Scientist: The target is a zinicin-like metallopeptidase from Bacillota, or possibly one domain of it, and the binder is an 89-residue minibinder.

Target sequence: MAKPTFDEFAAMLDQAVDSIPPHFLRDLTGGFNLQQNKKCEDDYYILGEYIEDSMLGCFIVFYYGSFVALLEDESVDCWKAEIIDTVLHEIQHHLESLAGQEDLAKREIEELAKALKS

Starting binder: NISSHHYPREVDGLEPVINVKIKFFPVFYRGPDGEPEYKLVRLSGEEFQEFVEFIKEFRKELKALSPKERQELLSKLAVKFLRRKGFIQ

This is the structural model for those sequences.
Amino acid sequence: MAKPTFDEFAAMLDQAVDSIPPHFLRDLTGGFNLQQNKKCEDDYYILGEYIEDSMLGCFIVFYYGSFVALLEDESVDCWKAEIIDTVLHEIQHHLESLAGQEDLAKREIEELAKALKS
Amino acid sequence: NISSHHYPREVDGLEPVINVKIKFFPVFYRGPDGEPEYKLVRLSGEEFQEFVEFIKEFRKELKALSPKERQELLSKLAVKFLRRKGFIQ
């Protein structure tokens, strides 16, 4: 299959999120949200973003259309690698917001990334 | 080609969630015996919209709280909603 469908992408994202030790997800009150559309900003495709909302709290959004635009017909392994990298990057923003310390959050995410690749 | 661009932002209202098709909801709650539990719940877009309508009933309370207190209330409301719908015990 040259390109994952939206439902195939959702299954890969589900697996990626399920692989995260739960303590990294504490206080992520709005969870993970998947949209079908592409999102562009200037020279960037936005794959995911971390949002703090006045009513729905803290949550992460993923844009399937942006993954399609970036990855096109790359291998499934390439798609999975990009999905997990995006998940970890957005969780890093969440940890930075909770702790107020960028360096600590980065180190924790780097260690998690190593554990997931083993 | 541009890699992912990620930044925290604050928004007001429901704009970021209007196009949500699937939600993965990490839920931390107390089970029937009082022990802490965790479940990753998957909601369809329709089930998520039901959650949004439920949360709207608490809009006044949520807006009156600090960001920290708001997240605490949202966690409790999420557990209440998910129990009512049968996703958790």

Where does the binder sit?

Colleague: Along the target strands around F32 and Y50, and over neighboring helices and loops. Every effect described here rests on a structure prediction model's assessment of the interface, so structures and outcomes alike are computed, not measured.

Scientist: What does the binder swap Q71A do?

Colleague: Q71, in helix 2, rests against target T29. The modelled interface improves, and the swap is kept. Alanine contacts target D27 instead, perhaps because a smaller side chain settles more easily against that loop.

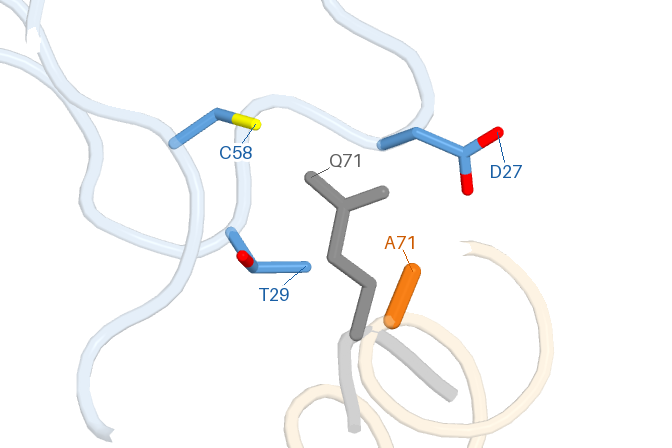
Q71A beside target D27, T29 and C58, with the old side chain gray, the new one orange and target residues blue. Here and below, any dashes link polar atoms that lie close in one sampled model; the text counts only contacts that most of the models share.

Scientist: And P26W, in strand 2?

Colleague: The proline lies against target L25 and G31. The predicted effect is strongly negative. The binder can no longer be placed with confidence, possibly because tryptophan is too bulky or proline's backbone constraint is needed.

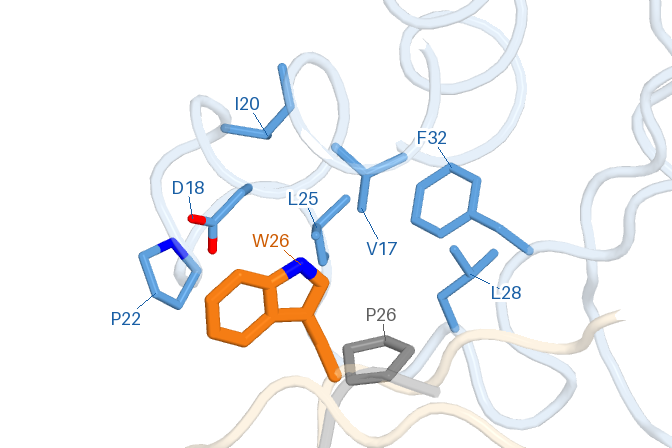
P26W with target V17, P22, L25 and F32.

Scientist: How about L74R, in helix 2?

Colleague: Leucine touches target T29 and L56. Predicted affinity is much lower. Arginine hydrogen-bonds to target T29 and the backbone of S54 and M55, but that probably cannot repay the cost of tucking a charge beside target L56.

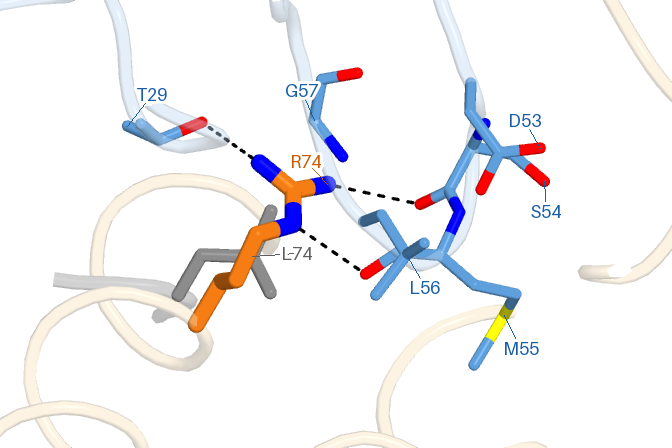
L74R with target T29, S54, M55 and L56.

Scientist: What happens with F24Y/Y38S/L62F?

Colleague: F24, in strand 2, contacts target L13, D14 and F32. Y38, in strand 3, meets target P22, and L62, in helix 1, meets target M55. The modelled interface deteriorates sharply. No reliable binding arrangement emerges. Burying a hydroxyl at position 24 may be costly, but this mutant cannot separate the swaps.

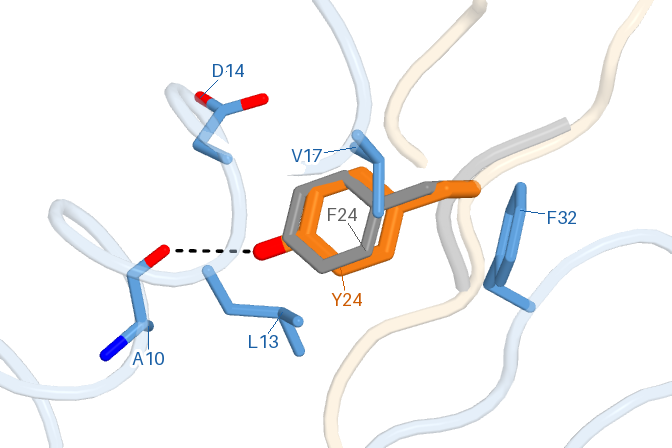
F24Y with target L13, D14, V17 and F32.

Scientist: And I55W, in helix 1?

Colleague: Isoleucine sits against target M55. The swap is predicted to diminish binding greatly. Tryptophan reaches target M55 and L56 and hydrogen-bonds to the M55 backbone, but binder V17 and K56 lose contacts, suggesting that its bulk disturbs the surrounding fit.

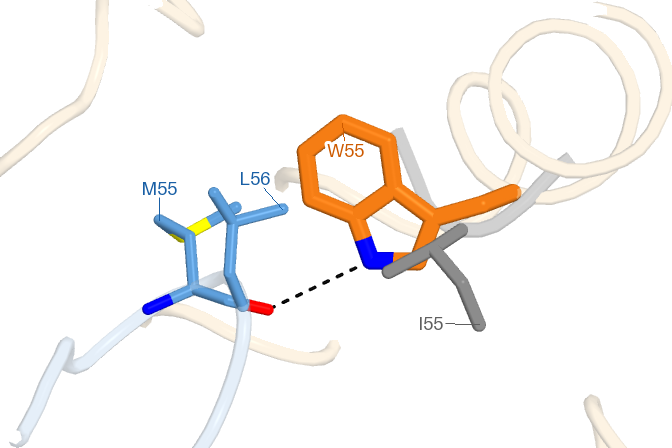
I55W with target M55 and L56.

Scientist: What of Y7N/Y38N/R59T?

Colleague: Y7, in strand 1, grazes target E41 and Y50. Y38 touches target P22, and R59, in helix 1, touches target M55. The combination is predicted to be very harmful. The new residues keep broadly similar contacts, while binder H6 loses target H93 and binder K56 loses target M55. No single swap can be blamed.

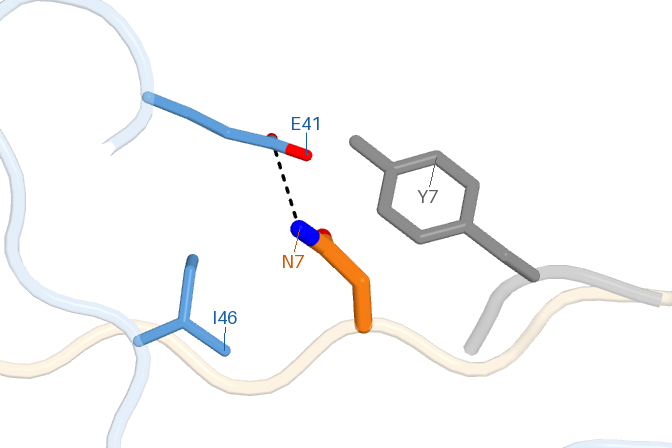
Y7N near target E41 and I46, with the old binder laid onto the new pose.

Scientist: What does R42S do, in strand 3?

Colleague: Here arginine only brushes target A10 and D14. Predicted affinity is far lower. Serine still skims D14, and binder P16 loses its contacts with target Q35, I51 and F59. The local contacts do not explain the drop.

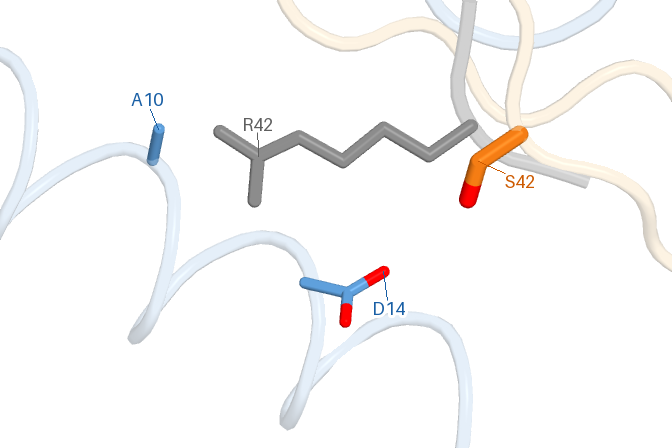
R42S with target A10 and D14.

Scientist: And F24K?

Colleague: The ring lies among target L13, D14 and F32, and its backbone pairs with F32. The predicted effect is negative. Lysine preserves the pairing and forms a salt bridge with D14, but gives up packing against L13 and F32. Hydrophobic contact seems worth more here than the charge pair.

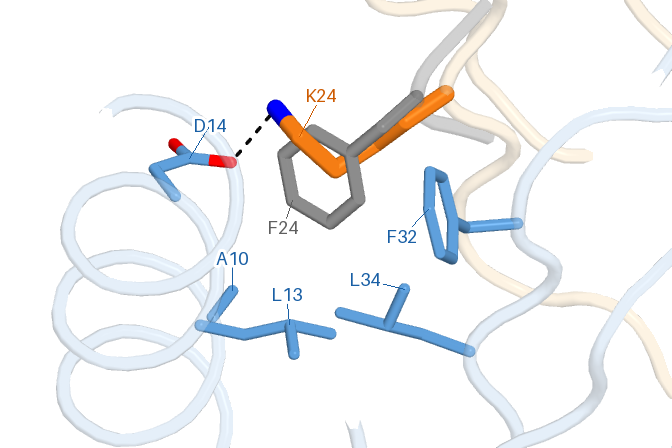
F24K with target L13, D14 and F32.

Scientist: How does P26L fare?

Colleague: It replaces the proline against target L25 and G31. The modelled interface deteriorates severely. As with tryptophan, the binder's placement becomes uncertain, which suggests that hydrophobicity cannot substitute for proline's compact, rigid ring.

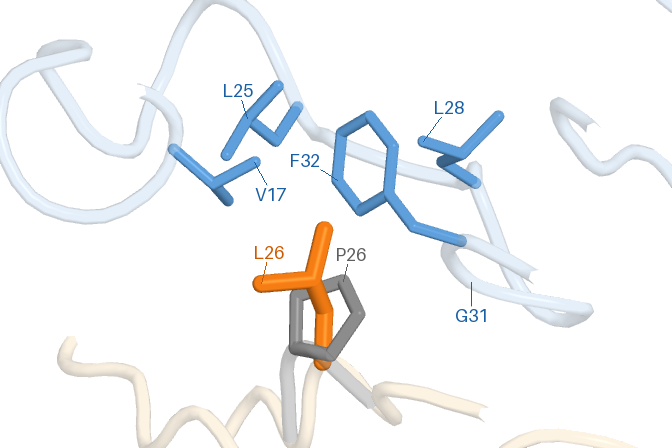
P26L with target L25, G31 and F32.

Scientist: What about P8K/P67K/R70H?

Colleague: P8, in strand 1, lightly touches target E52. In helix 2, P67 has no consistent partner, and R70 hydrogen-bonds to the backbone of target S54. This mutant is predicted to boost binding and becomes the best design so far. K8 lies against target Y50, K67 forms a salt bridge with target E52 and a hydrogen bond with target S97, and H70 bonds to the target backbone at S54 and M55. Positive charge near E52 plausibly helps, though no swap is isolated.

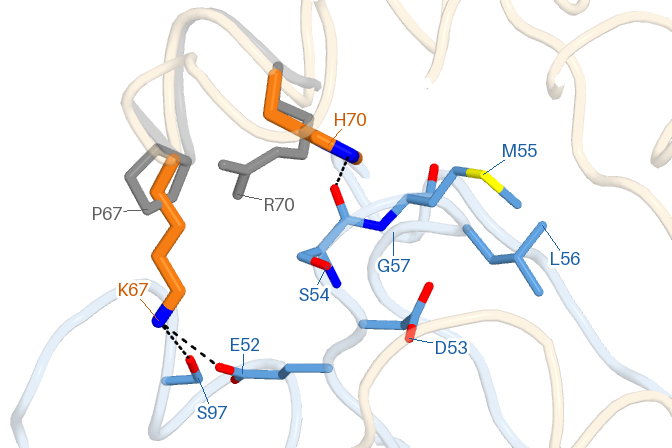
R70H and P67K with target E52, S54, M55 and S97.

Scientist: And K23S, in strand 2?

Colleague: Lysine hydrogen-bonds to target N33 and the G30 backbone. Predicted affinity is higher, so the swap is carried forward. Serine keeps N33 and bonds to the backbone of target F32, so a short polar group may suit these closely paired strands. Elsewhere, binder R42 gains a salt bridge with target D14.

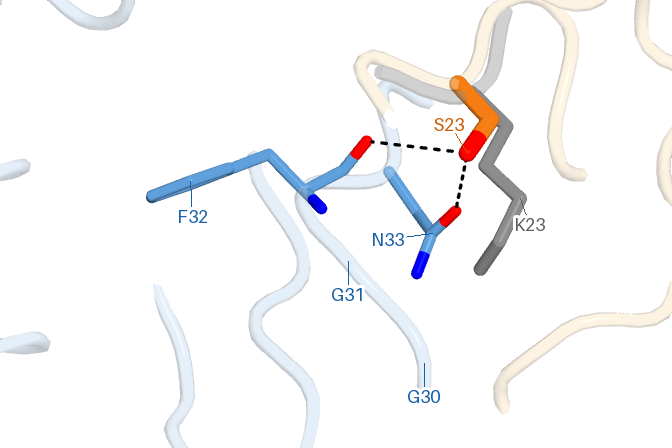
K23S with target G30, F32 and N33.

Scientist: What does Y38A do?

Colleague: Tyrosine leans on target P22. The swap is predicted to be harmless, but brings no gain and is not kept. Alanine still reaches P22, so the ring appears dispensable in this design.

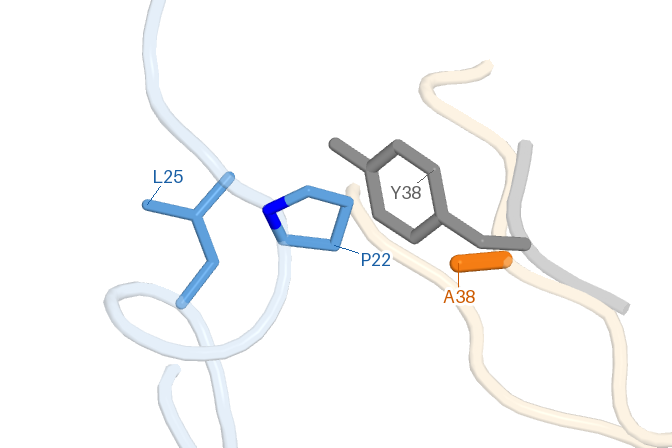
Y38A with target P22 and L25.

Scientist: And N1D/L40F/K67R?

Colleague: The terminal N1 grazes target Y44, while L40, in strand 3, contacts target V17 and D18. K67 bonds to target E52 and S97. The modelled interface deteriorates relative to the best design so far. R67 retains both bonds, F40 trades target D18 for F32, and D1 skims target Y45. Binder F25 loses target T29, but the responsible swap is unclear.

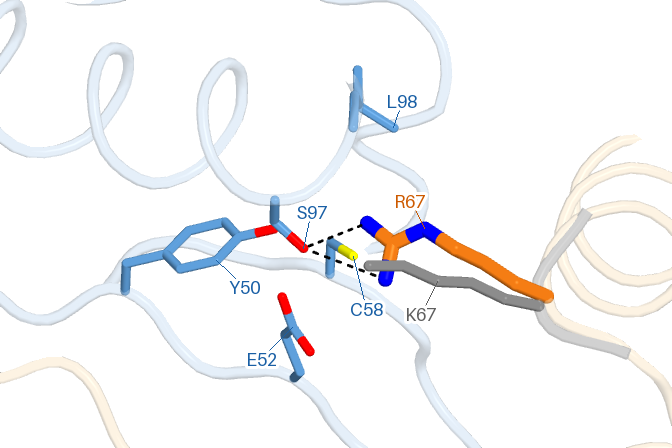
K67R with target Y50, E52 and S97.

Scientist: How about F28L, in strand 2?

Colleague: Phenylalanine covers target P22, L25 and R26. Predicted affinity is about the same, and F28 stays. Leucine only brushes P22 and R26, suggesting that the fuller contact adds little.

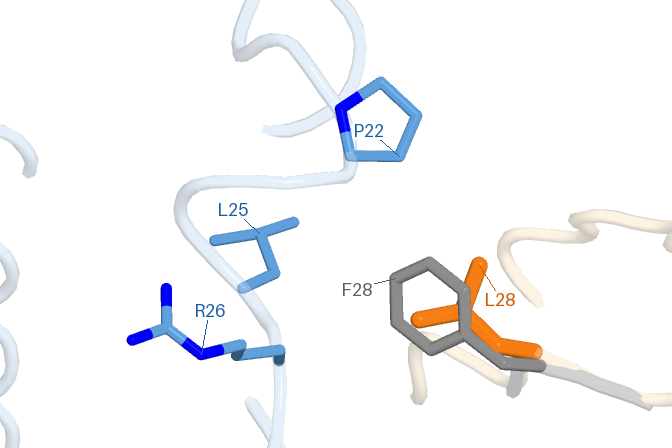
F28L with target P22, L25 and R26.

Scientist: And N1L?

Colleague: Asparagine has just a glancing contact with target Y44. The predicted effect is neutral, so N1 remains. Leucine skims target D43, Y44, Y45 and L70, probably too loosely to matter.

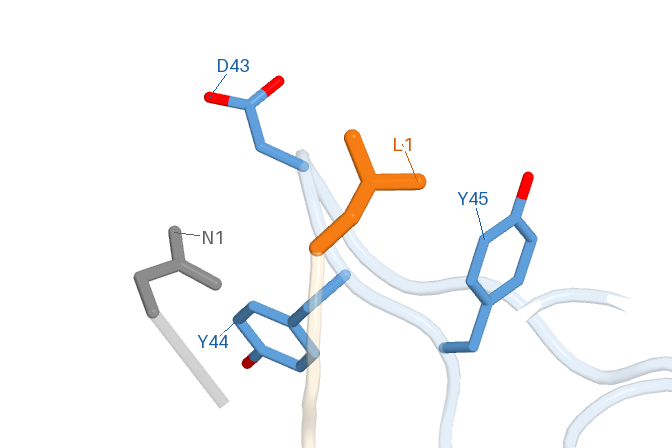
N1L near target D43, Y44 and Y45, with the old binder laid onto the new pose.

Scientist: What does R42S do in the best design so far?

Colleague: Arginine now has its salt bridge with target D14. The modelled interface is essentially unchanged, and the swap is not adopted. Serine hardly reaches D14, but this time binder P16 keeps its contacts. The earlier penalty apparently depends on the rest of the sequence.

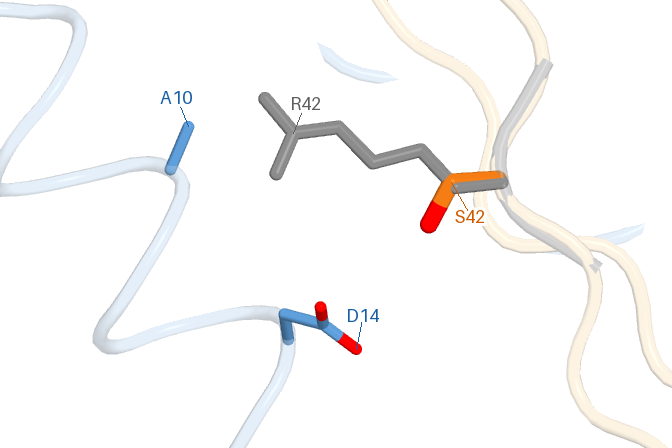
R42S with target A10 and D14.

Scientist: And F25I, in strand 2?

Colleague: The ring rests on target T29 and G30. Predicted affinity holds about level, and F25 is retained. Isoleucine makes only faint contact with that loop, so this packing seems to contribute little.

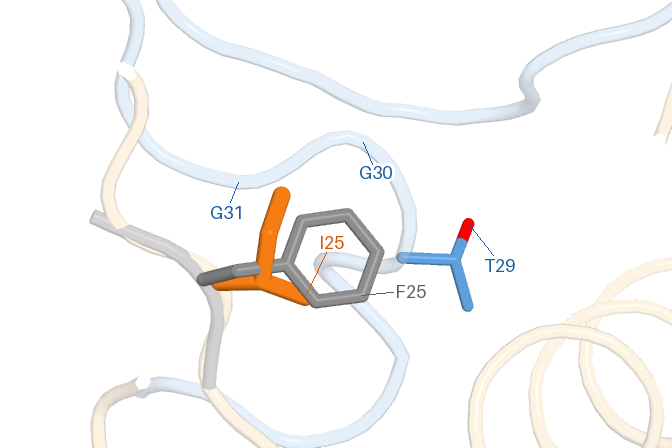
F25I with target T29, G30 and G31.

Scientist: Which design is best overall?

Colleague: The one carrying P8K/K23S/P67K/R70H/Q71A. Its modelled interface improves greatly on the start and is predicted with confidence.

Final binder: NISSHHYKREVDGLEPVINVKISFFPVFYRGPDGEPEYKLVRLSGEEFQEFVEFIKEFRKELKALSKKEHAELLSKLAVKFLRRKGFIQ

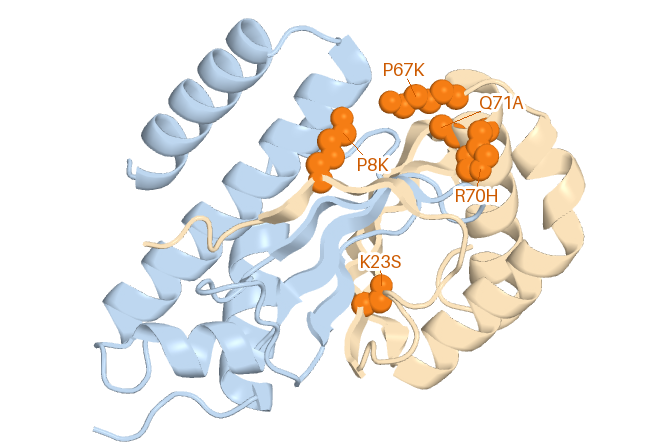
The final complex, with the target pale blue, the binder pale orange and side chains that differ from the start as orange spheres.

Scientist: So what does this target want from a binder?

Colleague: The predictions favor a binder whose strands pair with the target backbone around F32 and L34 and around Y50 and E52. On the binder, they favor proline at 26, phenylalanine at 24 against target L13 and F32, and moderately sized hydrophobic residues at 55 and 74 against target M55 and L56. Small side chains suit binder positions 23 and 71, with serine at 23 supplying hydrogen bonds. Lysines at 8 and 67 and histidine at 70 are favored as a set, while positions 1, 25, 28 and 38 tolerate the single swaps tried.

They disfavor larger residues at binder positions 26 and 55, and positive charge at 24 or 74, even where the new side chain gains a hydrogen bond or salt bridge.